Designing a nanobody against a glyoxalase-like protein

The target is the glyoxalase-like domain-containing protein of Devosia crocina.

Target sequence: MSRTVDVQGIYAAAVVKDFEAALAWYAALMGRKADDLPIPGMAQWRNMGAAGLQVWQDEQRAGRSIMTIVVKDLQQEKQRLAEVGIRMENEFSGDFGAVAQVFDPEGNRINLSEPPKNFVNR

Starting nanobody, numbered sequentially along the chain: QVQLQESGGGLEQAGDSLRLSCAASGLTSNNYVIGWFRQAPGKEREFVAYIFSKFDITYYTNSVKGRFTISRDNAKNTVYLQMNSLKPEDTAVYYCARIVRLRGLKKSSDYDYWGQGTQVTVSS

Predicted starting complex, target first:
């Protein structure tokens, strides 16, 4: 039997000061409203396999979160985000695939990563 | 060319209702935020409410919550502000505004396009 945590899922969290504005901004990022708000000051997006996203209201920690969202097609996401007014920045690509960054209004960093498609073992 | 045109302002008595309209022209996208701001004489322009049309997300400043309702008519590309239980403190020029690049939602500097305003006056 495994001597490690039996991981059933992982949620990334963005911490914000202005919770209501963040609900709108993260709806634009994710392409839909939060799936639920299970407690005051926290919203979550679920139904993404073993992954999830949370937004937490905590003034002291706001603006310091970093996460990476792995996507299938970075250029498609760039187009989608532009349509809702979110600018993708710092694009870089190479043999490792492609990466870019998006920042919420409070400075939380969301890396977007597209792994390379050409590698057989991937 | 984006144009925003407010209408529906007027003179009302305290306790009455009034409906403002914000007609948007020159844009074909529904991926936008429309906000309402107001400016009373001698005061700074202040945030009232917004609607993020794509997701039907609404938000209200505390002084109007429960009294004002923001909504939209997709067929007419028009956003409404229903103002109930009007108070003399609601007297102001009301502006609608639109965000194209999503930076924030509640500051005047977050909004890219502005209408010319419509006067609302509420007497005692």
């Amino acid at each position: 039997m495994s001597r490690t945590v039996d991981v059933q899922g992982i949620y990334a969290a963005a911490v914000v000061k202005d919770f209501e504005a963040a609900l709108a901004w993260y709806a634009a990022l994710m392409g839909r409203k939060a799936d639920d708000l299970p407690i005051p000051g926290m919203a979550q997006w679920r139904n993404m396999g073993a992954a999830g996203l949370q937004v937490w209201q905590d003034e002291q920690r706001a603006g310091r979160s970093i996460m990476t969202i792995v996507v299938k097609d970075l250029q498609q996401e760039k187009q989608r985000l532009a349509e809702v007014g979110i600018r993708m920045e710092n694009e870089f690509s190479g043999d490792f695939g492609a990466v870019a960054q998006v920042f919420d209004p409070e400075g939380n960093r969301i890396n977007l990563s597209e792994p390379p498609k050409n590698f057989v073992n991937r | 060319q984006v144009q925003l045109q407010e209408s529906g302002g007027g003179l009302e008595q305290a306790g009455d209702s009034l409906r403002l309209s914000c007609a948007a022209s020159g844009l074909t996208s529904n991926n936008y935020v429309i906000g309402w701001f107001r400016q009373a004489p001698g005061k700074e322009r202040e945030f009232v409410a917004y609607i993020f049309s794509k997701f039907d997300i609404t938000y209200y400043t505390n002084s109007v919550k429960g009294r004002f309702t923001i909504s939209r008519d997709n067929a007419k590309n028009t956003v409404y502000l229903q103002m109930n239980s009007l108070k003399p403190e609601d007297t102001a020029v009301y502006y609608c505004a639109r965000i194209v690049r999503l930076r924030g939602l509640k500051k005047s500097s977050d909004y890219d396009y502005w209408g010319q305003g419509t006067q609302v006056t509420v007497s005692s």

Binding has not been measured; every structure and outcome described here is a computed prediction.

With Thr58Ile installed in CDR2, the nanobody is predicted to be a superior binder. Neither threonine nor isoleucine touches the target steadily, so the contacts do not explain the gain. This variant becomes the template, the design on which further edits are made.

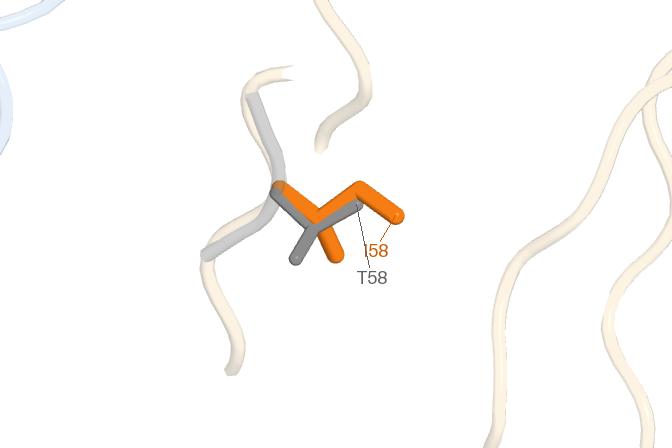
Thr58Ile, with the old side chain gray and the new one orange; target residues, blue in the close-ups, are here too distant to be drawn. Each close-up shows one of several predicted models, with close polar atoms joined by dashes; a bond that most other predictions lack is treated as absent in the text.

The variant carrying Lys54Tyr and Phe55Trp in CDR2 is expected to bind far less strongly than the template. Beforehand, Lys54 rests on target Val84, and Phe55 covers target Ala27, Ala28, Gly31 and Arg32. With both replaced by bulkier aromatic residues, the binder cannot be placed reliably, and neither edit can be singled out.

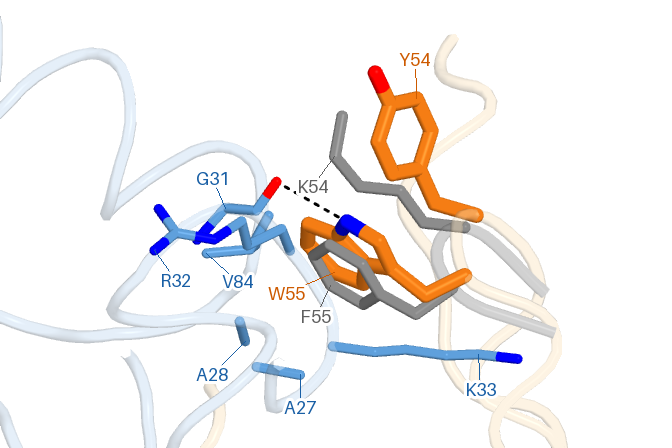
Lys54Tyr and Phe55Trp beside target Ala27, Ala28, Gly31, Arg32, Lys33 and Val84.

Phe55Trp alone seems to hurt predicted binding severely. Tryptophan keeps target Ala27, Ala28 and Gly31 but trades Arg32 for Lys33, while binder Lys54 leaves target Val84. The larger ring may fit poorly against these small residues, and could account for the preceding result as well.

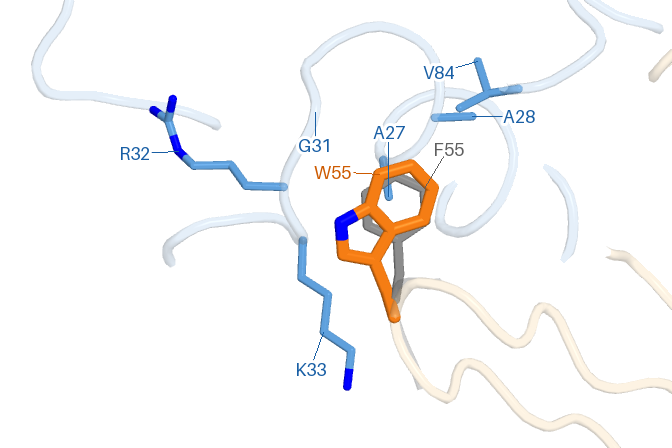
Phe55Trp with target Ala27, Ala28, Gly31, Arg32, Lys33 and Val84.

According to the prediction, Phe52Tyr in CDR2 and Leu105Phe in CDR3 together make the binder better at holding the target. Leu105 touches only target Ala21, whereas Phe105 also reaches Ala24 and Trp25 along the helix. Tyr52 keeps target Ala28 but gives up Ala24. Elsewhere, binder Phe55 gains target Lys33, binder Leu102 gains target Ile86, and binder Lys54 loses target Val84, a contact that thus appears dispensable. Broader hydrophobic coverage of the helix is a plausible cause, although neither edit is tested alone. Both enter the template.

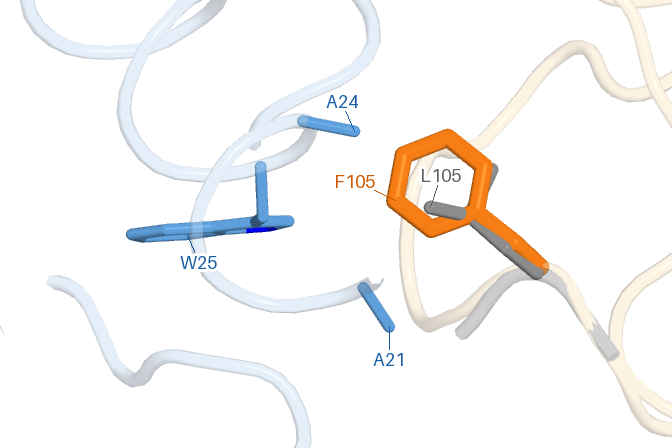
Leu105Phe beside target Ala21, Ala24 and Trp25.

With Asn31Met in CDR1, the nanobody is modelled as an inferior binder. Asparagine only grazes target Glu83, though it hydrogen-bonds to that residue's backbone in the starting design. Methionine finds no lasting partner, which suggests that a small polar residue better suits this edge of the interface.

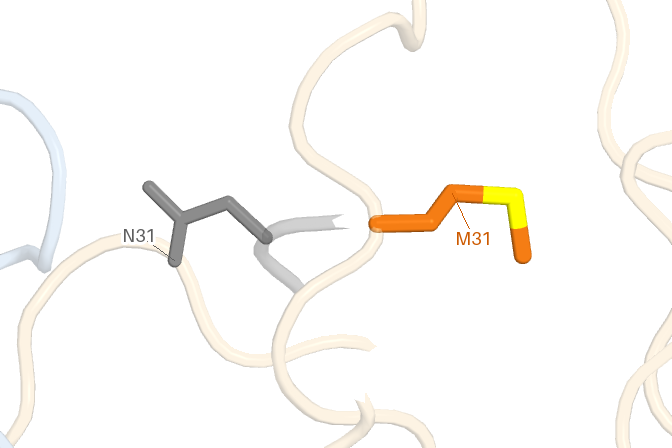
Asn31Met, with the old binder superimposed on the new pose and no target residue near enough to draw.

The variant combining Ile57Asp in CDR2 with Arg103Tyr in CDR3 is computed to bind far less strongly than the template. Ile57 lies against target Ala24 and Lys33, and Arg103 merely brushes target Pro105; after the edits, no dependable arrangement emerges. Putting a carboxylate where a hydrophobic side chain sits may be costly, but the two effects are not separated.

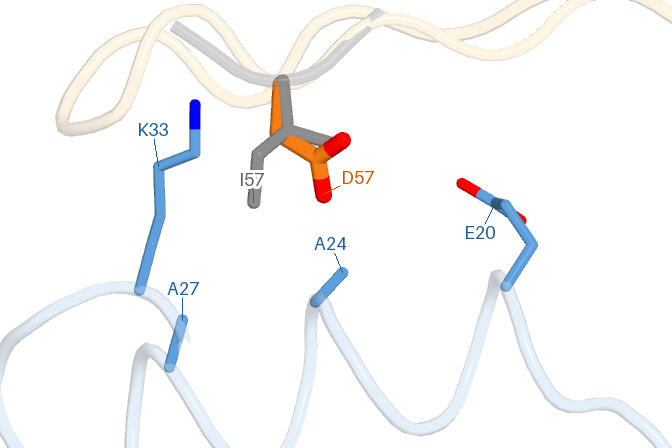
Ile57Asp, laid onto the template's pose, with target Glu20, Ala24, Ala27 and Lys33.

Leu102Phe in CDR3 appears to do great harm to modelled binding. Leucine nestles against target Trp25, Gly85 and Ile86, and its backbone hydrogen-bonds to Trp25 and to the backbone of Gly85. Phenylalanine keeps the Trp25 bond but moves onto target Ala28 and Val84, pairing with the Val84 backbone instead, while binder Phe55 loses target Ala28. The ring seems too bulky for the place leucine occupies.

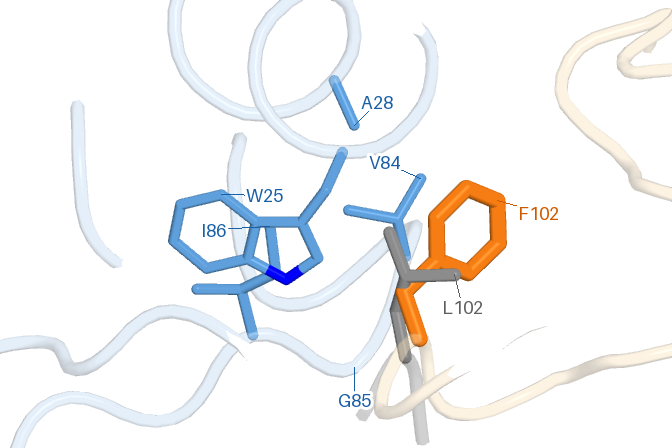
Leu102Phe among target Trp25, Ala28, Val84, Gly85 and Ile86.

In the prediction, Tyr52Leu with the CDR3 edit Lys106Ile makes the binder far worse at holding the target. In the template, Tyr52 touches target Ala28, and Lys106 forms salt bridges with target Asp18 and Glu20. The variant, which has no credible docked position, lacks both the ring and the positive charge, and either loss could matter.

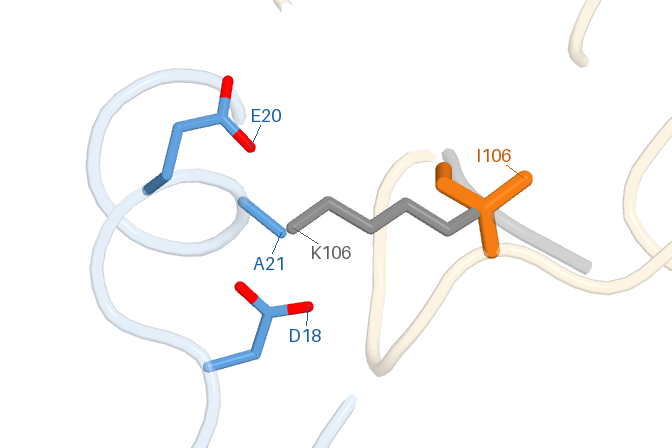
Lys106Ile, laid onto the template's pose, with target Asp18, Glu20 and Ala21.

With Ile57Val installed, the nanobody is expected to be a roughly equivalent binder. Isoleucine's packing against target Ala24 and Lys33 gives way to glancing contacts with Glu20 and Ala24, and binder Lys54 regains target Val84. The position apparently tolerates a smaller hydrophobic residue, but the template keeps isoleucine.

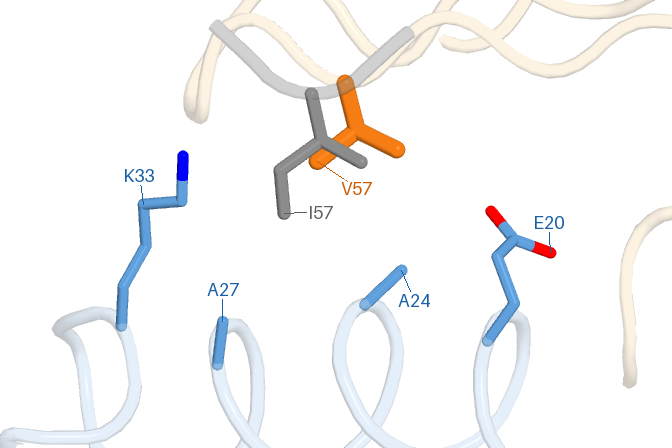
Ile57Val beside target Glu20, Ala24, Ala27 and Lys33.

The variant with Tyr50Ala and Tyr59Phe, both in CDR2, is predicted to bind much less strongly than the template. Both tyrosines lie against target Glu20, and Tyr50 also hydrogen-bonds to it. Phe59 preserves its contact, whereas Ala50 has none. The wider interface also shifts: despite some new packing elsewhere, binder Phe55 loses target Lys33, binder Ile57 loses target Ala24, and binder Leu102 loses its backbone bond to target Gly85. Removal of Tyr50 is a plausible cause, though it is not isolated.

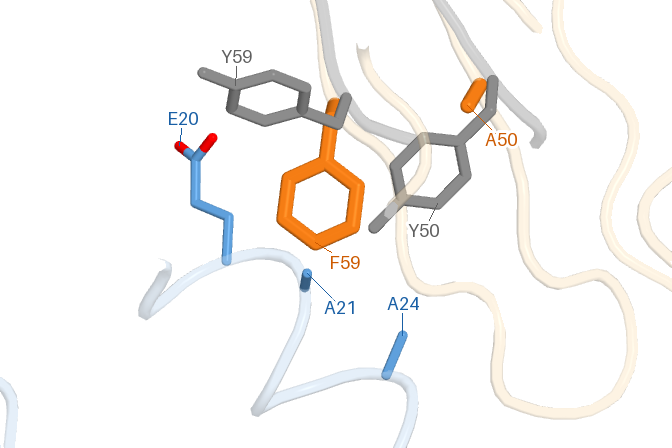
Tyr50Ala and Tyr59Phe with target Glu20, Ala21 and Ala24.

Lys106Asn seems to weaken computed binding sharply. The salt bridges to target Asp18 and Glu20 are replaced by a hydrogen bond to Asp18. A short, neutral amide probably cannot stand in for a long, positive side chain at this acidic patch.

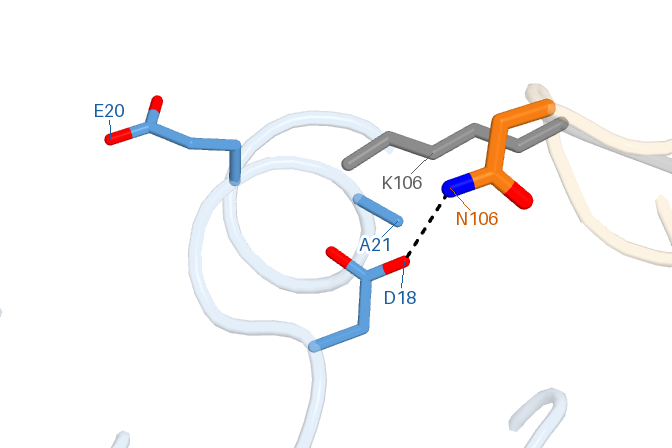
Lys106Asn beside target Asp18, Glu20 and Ala21.

According to the prediction, Lys106Tyr leaves the binder much worse at holding the target. Tyrosine hydrogen-bonds to target Asp18 and lies against Asp18 and Ala21, but cannot form lysine's salt bridges. Since a residue with both reach and a hydrogen bond also falls short, charge is the likely requirement.

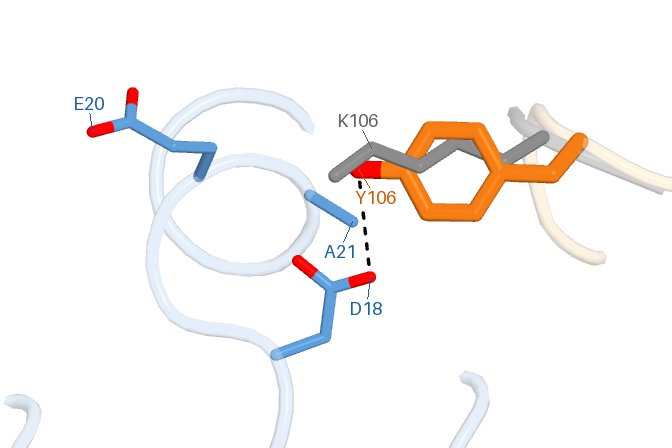
Lys106Tyr beside target Asp18, Glu20 and Ala21.

With Arg101Glu and Ser108Ala in CDR3, the nanobody is modelled as a comparable binder. Arg101 rests against target Arg87 despite their like charges, and Glu101 forms a salt bridge with it; binder position 108 makes no consistent contact in either form. The better charge pairing brings no evident gain, which the contacts do not explain. Neither edit is retained.

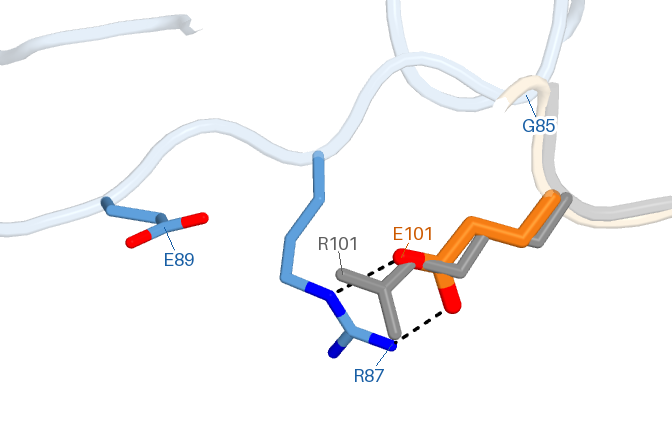
Arg101Glu with target Gly85, Arg87 and Glu89.

The Phe55Ser variant is expected to bind far more weakly than the template. Phenylalanine spans target Ala27 and Ala28 in the helix and Gly31, Arg32 and Lys33 in the adjoining loop, whereas serine yields no reliable complex. Taken with the tryptophan result, this suggests a surface that needs a nonpolar group of about phenylalanine's size.

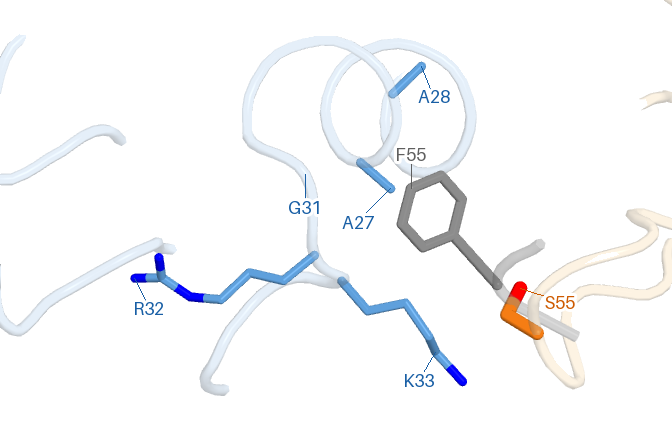
Phe55Ser, laid onto the template's pose, with target Ala27, Ala28, Gly31, Arg32 and Lys33.

Tyr52His appears very damaging to predicted binding. Tyrosine touches only target Ala28, yet with histidine the binder's placement becomes uncertain. Phenylalanine and tyrosine both support a complex, so the smaller, more polar imidazole may fill this space inadequately.

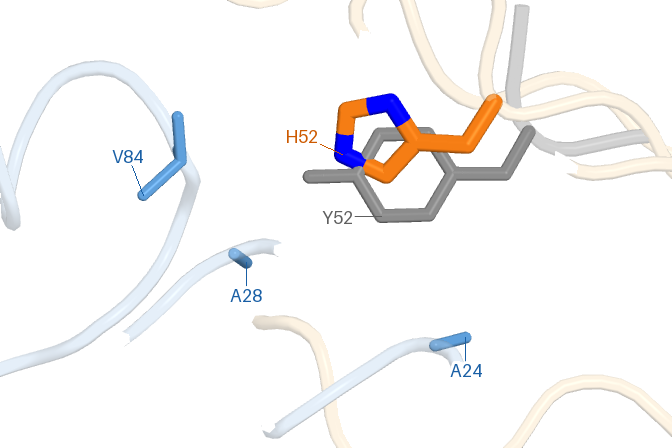
Tyr52His with target Ala24, Ala28 and Val84.

As modelled, Phe105Leu and Lys106Ile make the binder far worse at holding the target. Leu105 keeps target Ala21 but loses Ala24 and Trp25, and Ile106 has no stable contact to replace the salt bridges. Among other shifts, binder Leu102 separates from target Gly85. The single edits of Lys106 suggest that losing the charge could suffice, leaving the contribution of Phe105Leu unknown.

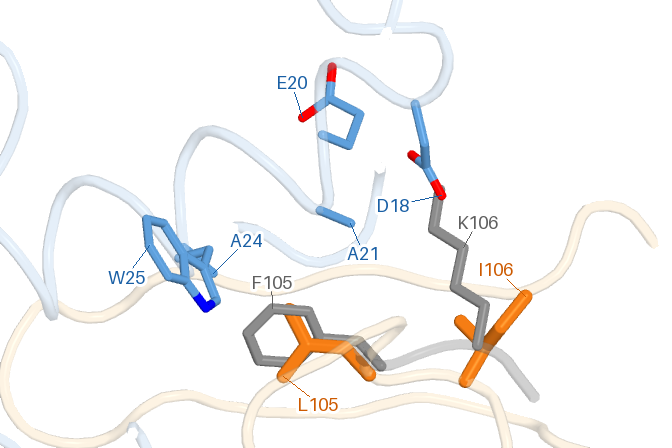
Phe105Leu and Lys106Ile with target Asp18, Glu20, Ala21, Ala24 and Trp25.

The best design overall carries Thr58Ile, Phe52Tyr and Leu105Phe. It has a confidently modelled interface and is predicted to bind far better than the starting nanobody.

Final sequence: QVQLQESGGGLEQAGDSLRLSCAASGLTSNNYVIGWFRQAPGKEREFVAYIYSKFDIIYYTNSVKGRFTISRDNAKNTVYLQMNSLKPEDTAVYYCARIVRLRGFKKSSDYDYWGQGTQVTVSS

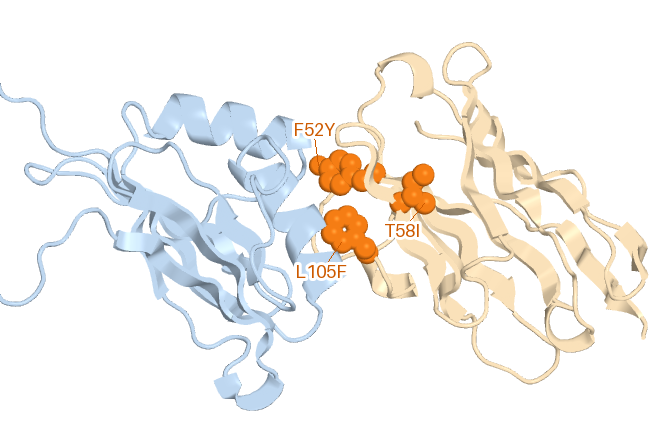
The final complex, with the target pale blue, the binder pale orange and the side chains that differ from the start as orange spheres.

The predictions favor a binder whose CDR2 and CDR3 cover the target's helical face from Ala21 to Ala28 and its neighboring loops with closely fitted, largely nonpolar side chains. On the binder, this means phenylalanine at 55, leucine at 102, and tyrosine at 52 paired with phenylalanine at 105. Isoleucine or valine serves at 57, and isoleucine is preferred to threonine at 58 without a visible contact. The target's acidic Asp18 and Glu20 call for a positive side chain, lysine, at binder position 106, probably assisted by the hydrogen bond from binder Tyr50, while position 101 appears to accept either charge.

The same predictions argue against enlarging binder residues 55 or 102, neutralizing 106, or placing serine at 55, histidine at 52 or methionine at 31. Aspartate at 57 and alanine at 50 are also suspect, although the evidence against them comes only from paired edits.